The target is a TY-Chap N-terminal domain-containing protein from Actinomycetes, possibly a single domain of it: MDWEHFITALAEELAKLPAGALVVISEPGEGKQSRYVQFAQSSGELVGYVVYNGFLDERVRATPRGEEAIMDAGWNPPRGPHDNWWQSLGWPATSKQYRDLARAIVIALRDGYGIDDISHWRYQAWNERSGEPIELRGLGLRPR

The starting binder is a nanobody (VHH): EVQLVESGGGLVQAGGSLRLSCVASGIKGPRLTMAWYRQPPGNERDWVATIAPFSTAYADSVKGRFTVSRDNAKNTLYLQMNSLEPEDTATYYCWDVHAKIWGQGTLVTVSS

Predicted starting complex, target first:
């Protein structure tokens, strides 16, 4: 799966998230080796997150130059100790806004973390109120 | 609406152990990132531990003694506190990082 196809797929899935949706897209492993991105859809906004080095083993951390790329893509630094990079869209958002956020995710992964391929990454998505899973069928990744 | 309620605080002798719980109500699914903070008497709240989906992080003062965990089926966050010292005396709060919601706190008193 190339990055442009992933941007399109992610943007389309984000646009369909209901209020209360929580999403994690991550490497298949466990612990501090697993890099990830997250989304939380409230009634007023969609917040995206990119994992911060404080949660990661040194071997998989973004370099200082990688962190610059994350920041330049519009990601705000963590608000407190061991929180994640974040940015948000007001909800509802335009198709362009969803695509821009998805592109910012790809910049963080590809240019921030030096990740070349996420085809083996997995997702979990659910509604926080009902607890029911959400299927991201168009994402092109397997659920965990 | 989401509410966080801590429990498990109490009086314990130095060297002892306690397990704190934080139950999230008004939701059924797991949370993304949760944290424990503590407020010693007369001081500001200090970060203790954070649990993210696949990892944990700890303040240096509690590493090796405290363990944060969670049970997603019960929507409950835990803090296992071992080898307690008088300096651990504080009101302990759980915090939902994304929802920006604090619990009301549970008091831990460690006697010498």
């Amino acid at each position: 799966m190339d990055w442009e196809h992933f941007i399109t797929a992610l943007a389309e899935e984000l646009a369909k998230l209901p209020a209360g949706a929580l999403v994690v897209i991550s490497e298949p492993g466990e612990g501090k080796q697993s890099r990830y991105v997250q989304f939380a859809q409230s009634s007023g906004e969609l917040v995206g997150y990119v994992v911060y080095n404080g949660f990661l083993d040194e071997r998989v951390r973004a370099t200082p130059r990688g962190e610059e790329a994350i920041m330049d893509a519009g990601w705000n630094p963590p608000r407190g100790p061991h929180d994640n990079w974040w940015q948000s869209l007001g909800w509802p958002a335009t198709s362009k806004q969803y695509r821009d956020l998805a592109r910012a995710i790809v910049i963080a992964l590809r240019d921030g973390y030096g990740i070349d391929d996420i085809s083996h990454w997995r997702y979990q998505a659910w509604n926080e109120r009902s607890g029911e899973p959400i299927e991201l069928r168009g994402l092109g990744l397997r659920p965990r | 609406e989401v509410q966080l309620v801590e429990s498990g605080g109490g009086l314990v002798q130095a060297g002892g152990s306690l397990r704190l719980s934080c139950v999230a109500s008004g939701i059924k699914g797991p949370r993304l990132t949760m944290a424990w903070y503590r407020q010693p008497p007369g001081n500001e709240r200090d970060w203790v531990a954070t649990i993210a989906p696949f990892s944990t992080a700890y303040a240096d003062s509690v590493k090796g003694r405290f363990t944060v965990s969670r049970d997603n089926a019960k929507n409950t966050l835990y803090l296992q506190m071992n080898s307690l010292e008088p300096e651990d005396t504080a009101t302990y709060y759980c915090w939902d990082v994304h929802a920006k919601i604090w619990g009301q706190g549970t008091l831990v008193t460690v006697s010498s």

Residues are numbered sequentially along each chain, not by an antibody scheme. The binder's CDR1 loop lies along target W126 to S130, where backbone hydrogen bonds combine with a salt bridge from binder R31 to target E128. CDR2 covers target V24, S26 and Y36, all in strands, and target F55 in a helix. The framework meets a target loop at P81 and H82. The target-binder complexes are all modelled, so every binding outcome drawn from them is a prediction.

## Mutant 1: P30->G

In CDR1, P30 rests against target W126 and hydrogen-bonds to it through the backbone. With P30->G, the modelled interaction is essentially unchanged. Glycine gives up the packing but keeps the hydrogen bond, suggesting that the proline ring adds little. The starting design remains the reference, the best design so far, on which each new mutant is built.

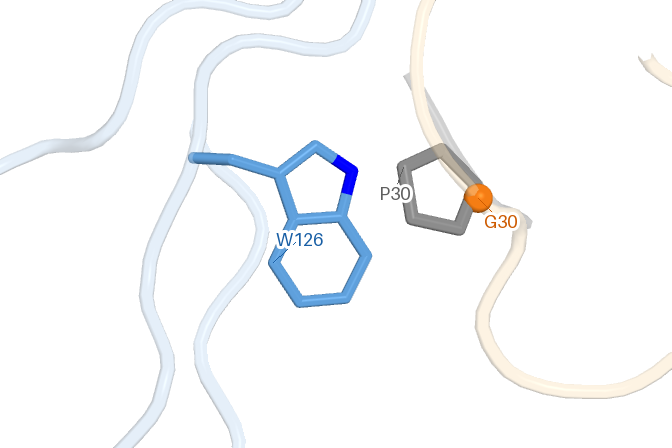
P30->G beside target W126, with the old side chain in gray, the new one in orange and the target's residues in blue. Each close-up shows one of several predicted models, with close polar atoms joined by dashes; the description keeps to bonds found in a majority of the models.

## Mutant 2: G29->A

G29, also in CDR1, shares a backbone hydrogen bond with target E128, and G29->A adds a methyl group. The modelled interaction gets much weaker, so glycine stays. Alanine leans on target W126, but the bond to E128 disappears, as does one between binder F54 and target G31. Glycine can adopt backbone angles that strain other residues, and this loop may depend on that freedom.

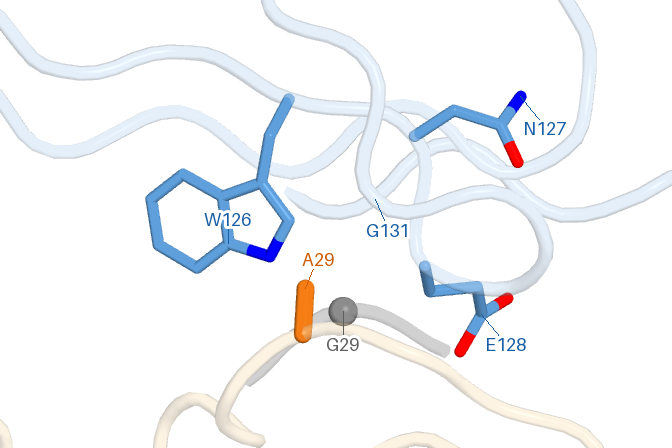
G29->A with target W126, N127, E128 and G131.

## Mutant 3: G29->L

G29->L puts a large hydrophobic side chain on the same glycine, the backbone partner of target E128. The result is a far weaker modelled interaction, and the reference stands. No reliable binding arrangement emerges, so crowding or loop strain can only be suspected.

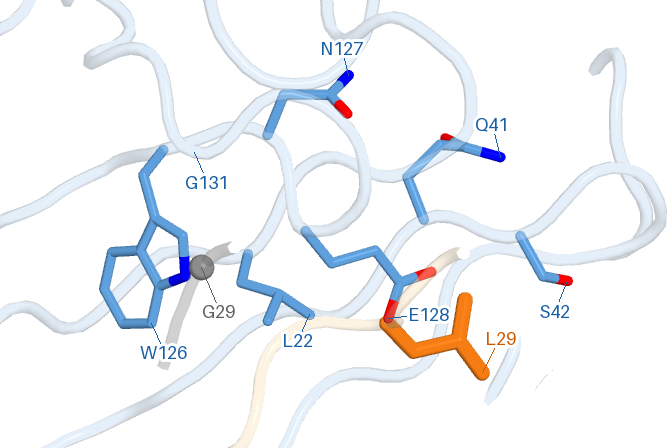
G29->L laid onto the reference's pose, near target L22, W126 and E128.

## Mutant 4: K100->M

K100 in CDR3 sits close to target R79, another positive charge. K100->M substitutes a neutral side chain of similar length. The modelled interaction weakens sharply, and lysine is retained.

Methionine only grazes target E45 and H82. Binder T33, Y37 and T50 gain contacts, while W47 loses its packing against target P81. Removing a like charge might be expected to help, and these shifts do not clearly explain why it hurts.

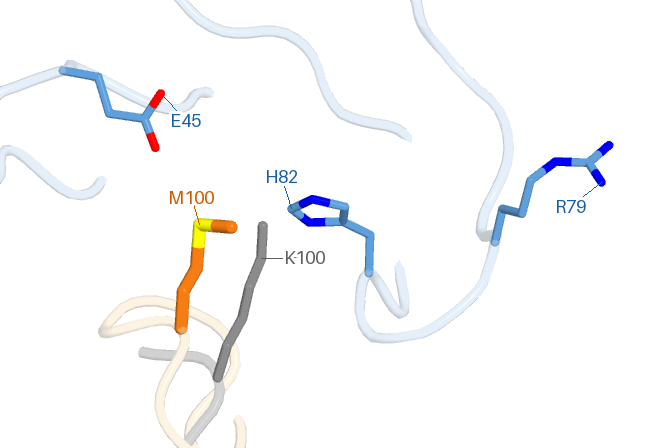
K100->M with target E45, R79 and H82.

## Mutant 5: A99->L

A99 in CDR3 has no consistent contact with the target. A99->L enlarges it, and the modelled interaction gets stronger, making this mutant the reference. Leucine merely brushes target E128, so direct contact explains little. It may fill space at the edge of the interface or steady CDR3.

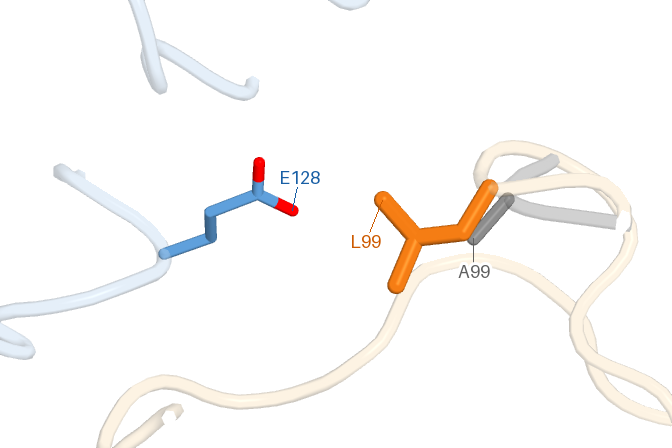
A99->L beside target E128.

## Mutant 6: L99->F

L99->F exchanges that leucine, in light contact with target E128, for an aromatic residue. This time the modelled interaction becomes much weaker, and the binder cannot be placed with confidence. The position apparently has room for more than alanine but not for a broad, rigid ring. L99 is kept.

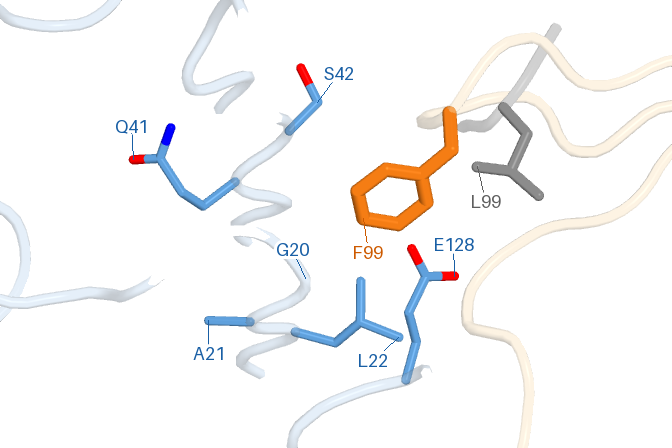
L99->F among target L22, Q41, S42 and E128.

## Mutant 7: S55->G

Binder S55 in CDR2 touches target K32 and hydrogen-bonds to the backbone of target F55. Removing its side chain with S55->G leaves the modelled interaction about as strong, and the reference is unchanged.

Glycine makes only faint contact with either partner. Next door, binder F54 leaves target V24 and moves its backbone hydrogen bond from target G31 to K32. This adjustment may offset the loss of serine's contacts.

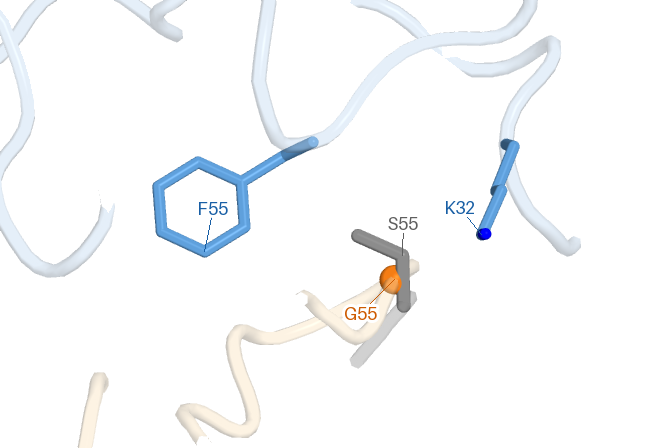
S55->G with target K32 and F55.

## Mutant 8: T50->L

T50 in CDR2 sits against target F55 and H82, and T50->L makes it longer and wholly nonpolar. A much weaker modelled interaction follows, so threonine stays. Without a dependable pose the cause is uncertain, but leucine may be too large for the space beside those two rings.

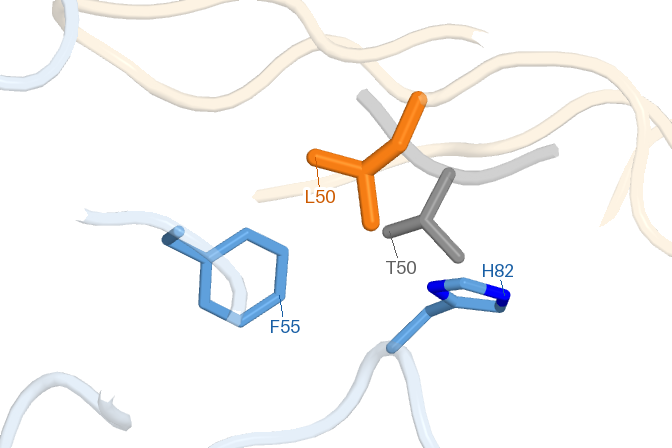
T50->L with target F55 and H82.

## Mutant 9: G29->D

G29->D brings a short, acidic side chain to the CDR1 glycine whose backbone pairs with target E128. The modelled interaction is far weaker, and the substitution is dropped. No trustworthy pose is available to inspect. Repulsion from E128 could contribute, but neutral alanine and leucine also fare badly, which points to the loss of glycine itself.

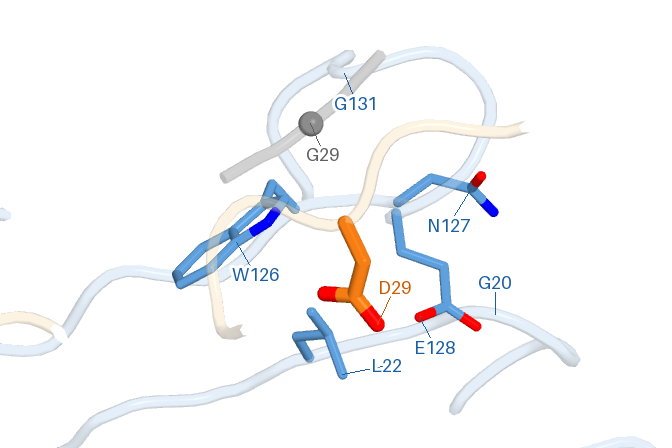
G29->D laid onto the reference's pose, near target W126, N127 and E128.

## Mutant 10: T33->N

T33 in CDR1 just reaches target Q38 and H82. T33->N replaces its hydroxyl-bearing side chain with an amide. The modelled interaction strengthens, and N33 joins L99 in the reference.

Asparagine hydrogen-bonds to target Q38 and to the backbone of target H82. Its amide extends farther than threonine's hydroxyl and offers a separate donor and acceptor, which probably lets it bridge the two.

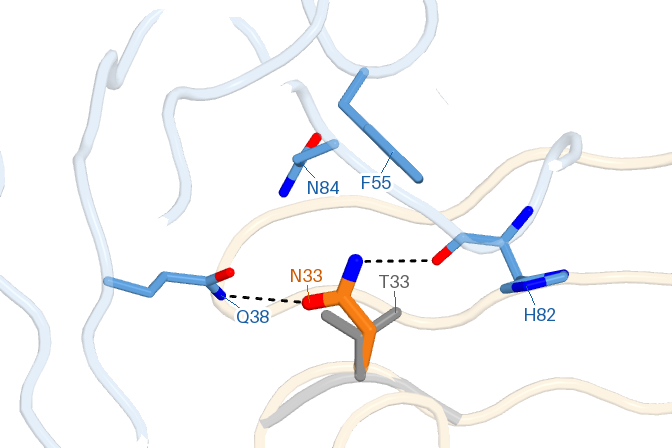
T33->N with target Q38, F55, H82 and N84.

## Mutant 11: L32->F

L32 in CDR1 nestles against target L22 and W126. L32->F gives this hydrophobic patch a larger partner, and the modelled interaction holds about level. The reference keeps leucine.

The ring additionally reaches target V24, Q38, F39, A40 and Y49, and binder H98 gains contacts too. However, binder K28, G29 and N33 lose hydrogen bonds to target R129, E128 and Q38, respectively. The extra packing seems to be paid for elsewhere in CDR1.

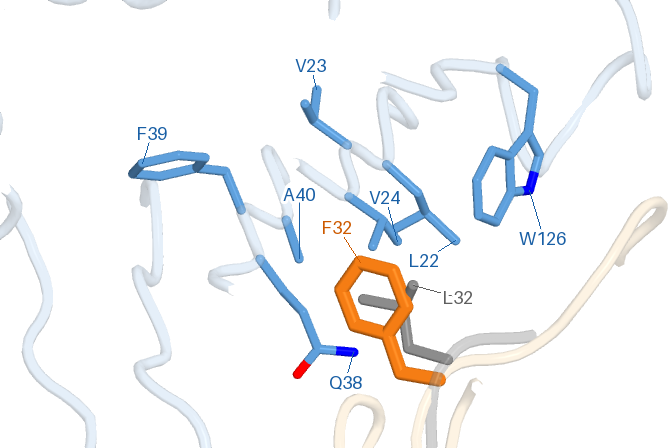
L32->F among target L22, V24, Q38, A40 and W126.

## Mutant 12: P30->E

P30->E places a flexible, charged residue where CDR1's proline meets target W126. Little changes in the strength of the modelled interaction, and proline remains. Glutamate preserves both the packing and the backbone hydrogen bond. Proline, glycine and glutamate all make that bond, so the backbone probably matters most here.

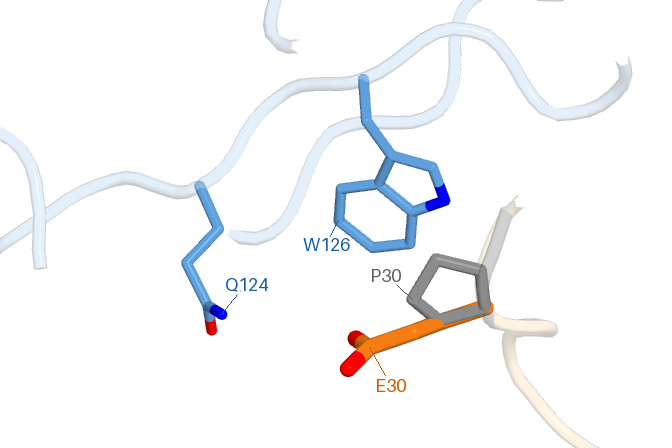
P30->E with target Q124 and W126.

## Mutant 13: A57->L

A57 in CDR2 makes glancing contact with target G54 and F55. Extending it with A57->L makes the modelled interaction stronger, and the reference now carries N33, L57 and L99.

Leucine settles against both helix residues. Target G54 has no side chain, which plausibly leaves room to bury nonpolar surface beside the F55 ring. The gain comes even though binder F54 leaves target V24 and backbone hydrogen bonds from binder K28 to target R129 and binder G29 to target E128 are lost.

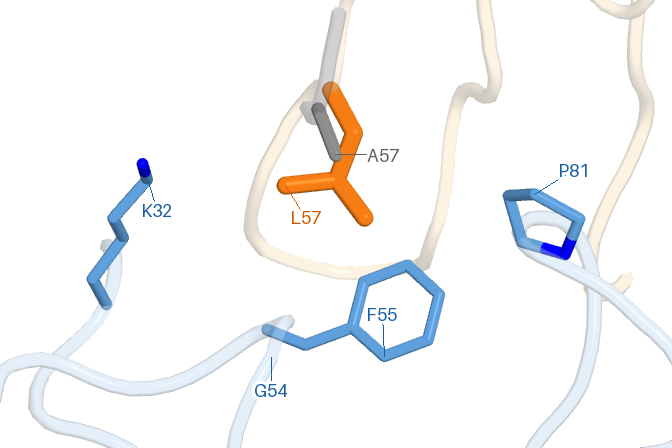
A57->L with target K32, G54, F55 and P81.

## Mutant 14: S55->R

S55->R introduces a long, positive side chain where the CDR2 serine contacts target K32 and the backbone of target F55. The modelled interaction gets much weaker, so serine is retained.

Arginine hydrogen-bonds to the backbones of target G31, S34 and F55 and lies against target Y36 and F55. Meanwhile binder T50, P53 and F54 lose contacts with target P81, Y36 and S26, respectively. Since glycine is tolerated here, the likely problem is a bulky residue displacing its neighbours.

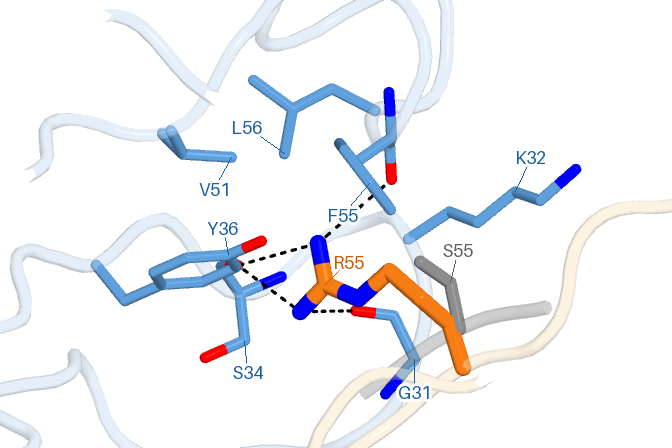
S55->R among target G31, K32, S34, Y36 and F55.

## Mutant 15: G29->V

In the current reference, binder G29 only skims target W126 and G131. G29->V adds a branched side chain, and the modelled interaction gets weaker, leaving the reference as it is.

Valine contacts target W126 and E128, and binder L32 reaches target Q38, but binder P30 loses its packing on W126. This reference already lacks glycine's hydrogen bond to E128, so loop shape is a likelier explanation than that bond.

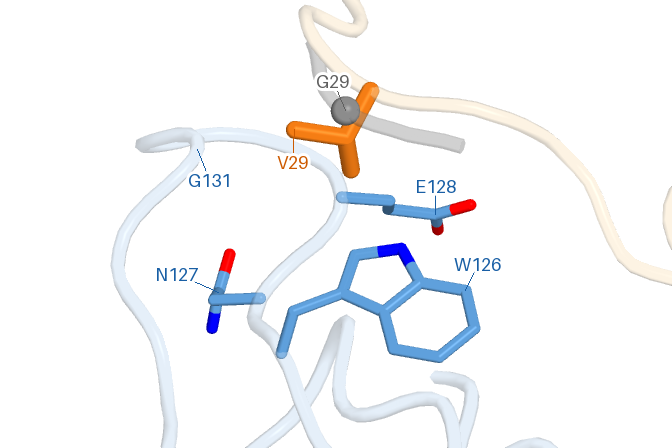
G29->V with target W126, N127, E128 and G131.

## Mutant 16: K28->S

K28 in CDR1 pairs backbone to backbone with target E128 and touches target S130. After K28->S, the modelled interaction is neither clearly stronger nor weaker, and lysine stays. Serine keeps those contacts and adds hydrogen bonds to the backbone of target R129, while binder G29 regains its bond to E128. Such bonds may yield little because they replace bonds to water.

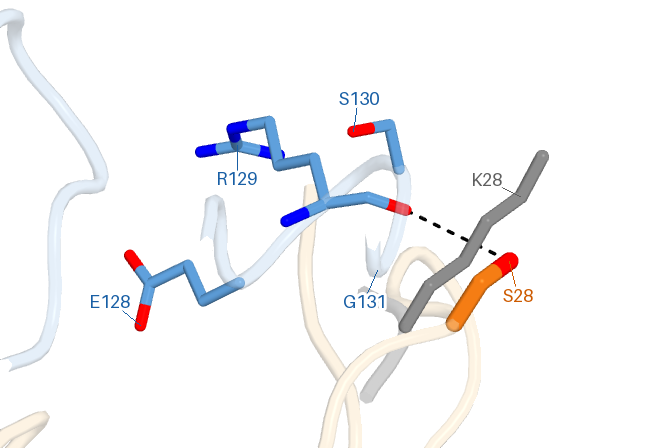
K28->S with target E128, R129, S130 and G131.

## Mutant 17: I27->S

I27 in CDR1 lies against target E128, and I27->S makes it small and polar. The modelled interaction stays much the same, so the substitution is not carried forward. Serine hardly reaches E128, binder K28 gains contact with target R129, and binder H98 leaves target L22. Isoleucine's packing appears dispensable.

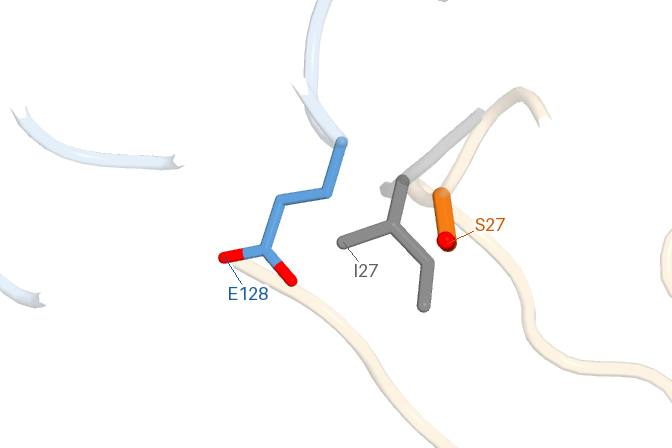
I27->S beside target E128.

## The resulting design

The best design overall is mutant 13, which carries T33->N + A57->L + A99->L: EVQLVESGGGLVQAGGSLRLSCVASGIKGPRLNMAWYRQPPGNERDWVATIAPFSTLYADSVKGRFTVSRDNAKNTLYLQMNSLEPEDTATYYCWDVHLKIWGQGTLVTVSS

Its modelled interaction is much stronger than that of the starting nanobody, and its interface is predicted with confidence.

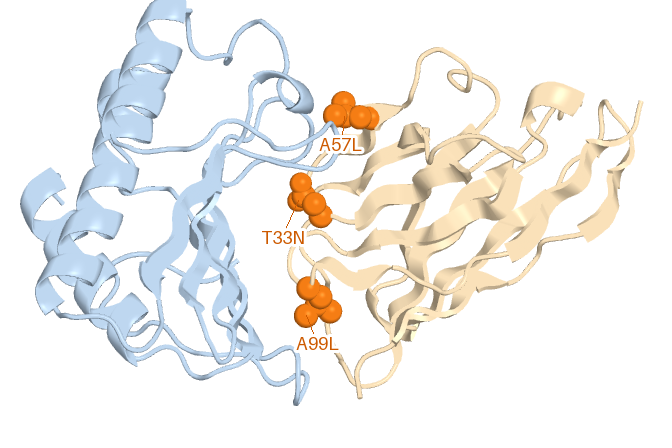
The whole final complex, with the target in pale blue, the binder in pale orange and the side chains from T33->N + A57->L + A99->L as orange spheres.

## What this target wants from a binder

The predictions favor a CDR1 whose backbone pairs with target W126 and E128, with glycine at 29, R31 forming a salt bridge, a hydrophobic residue at 32 and asparagine at 33 linking target Q38 and H82. Binder positions 27, 28 and 30 tolerate the substitutions tried.

In CDR2, they favor compact T50, a small residue at 55 and leucine at 57 around target F55, while binder P53 and F54 cover target Y36. Binder Y37, W47, W95 and V97 surround target P81 and H82, though none is tested by substitution. In CDR3, leucine at 99 and lysine at 100 are preferred, for reasons the contacts leave open.

The predictions argue against replacing binder G29, adding bulk at 50 or 55, placing phenylalanine at 99 or exchanging K100 for methionine. They favor modest extensions where a side chain falls just short of the target, with an amide facing polar groups and leucine facing nonpolar surface.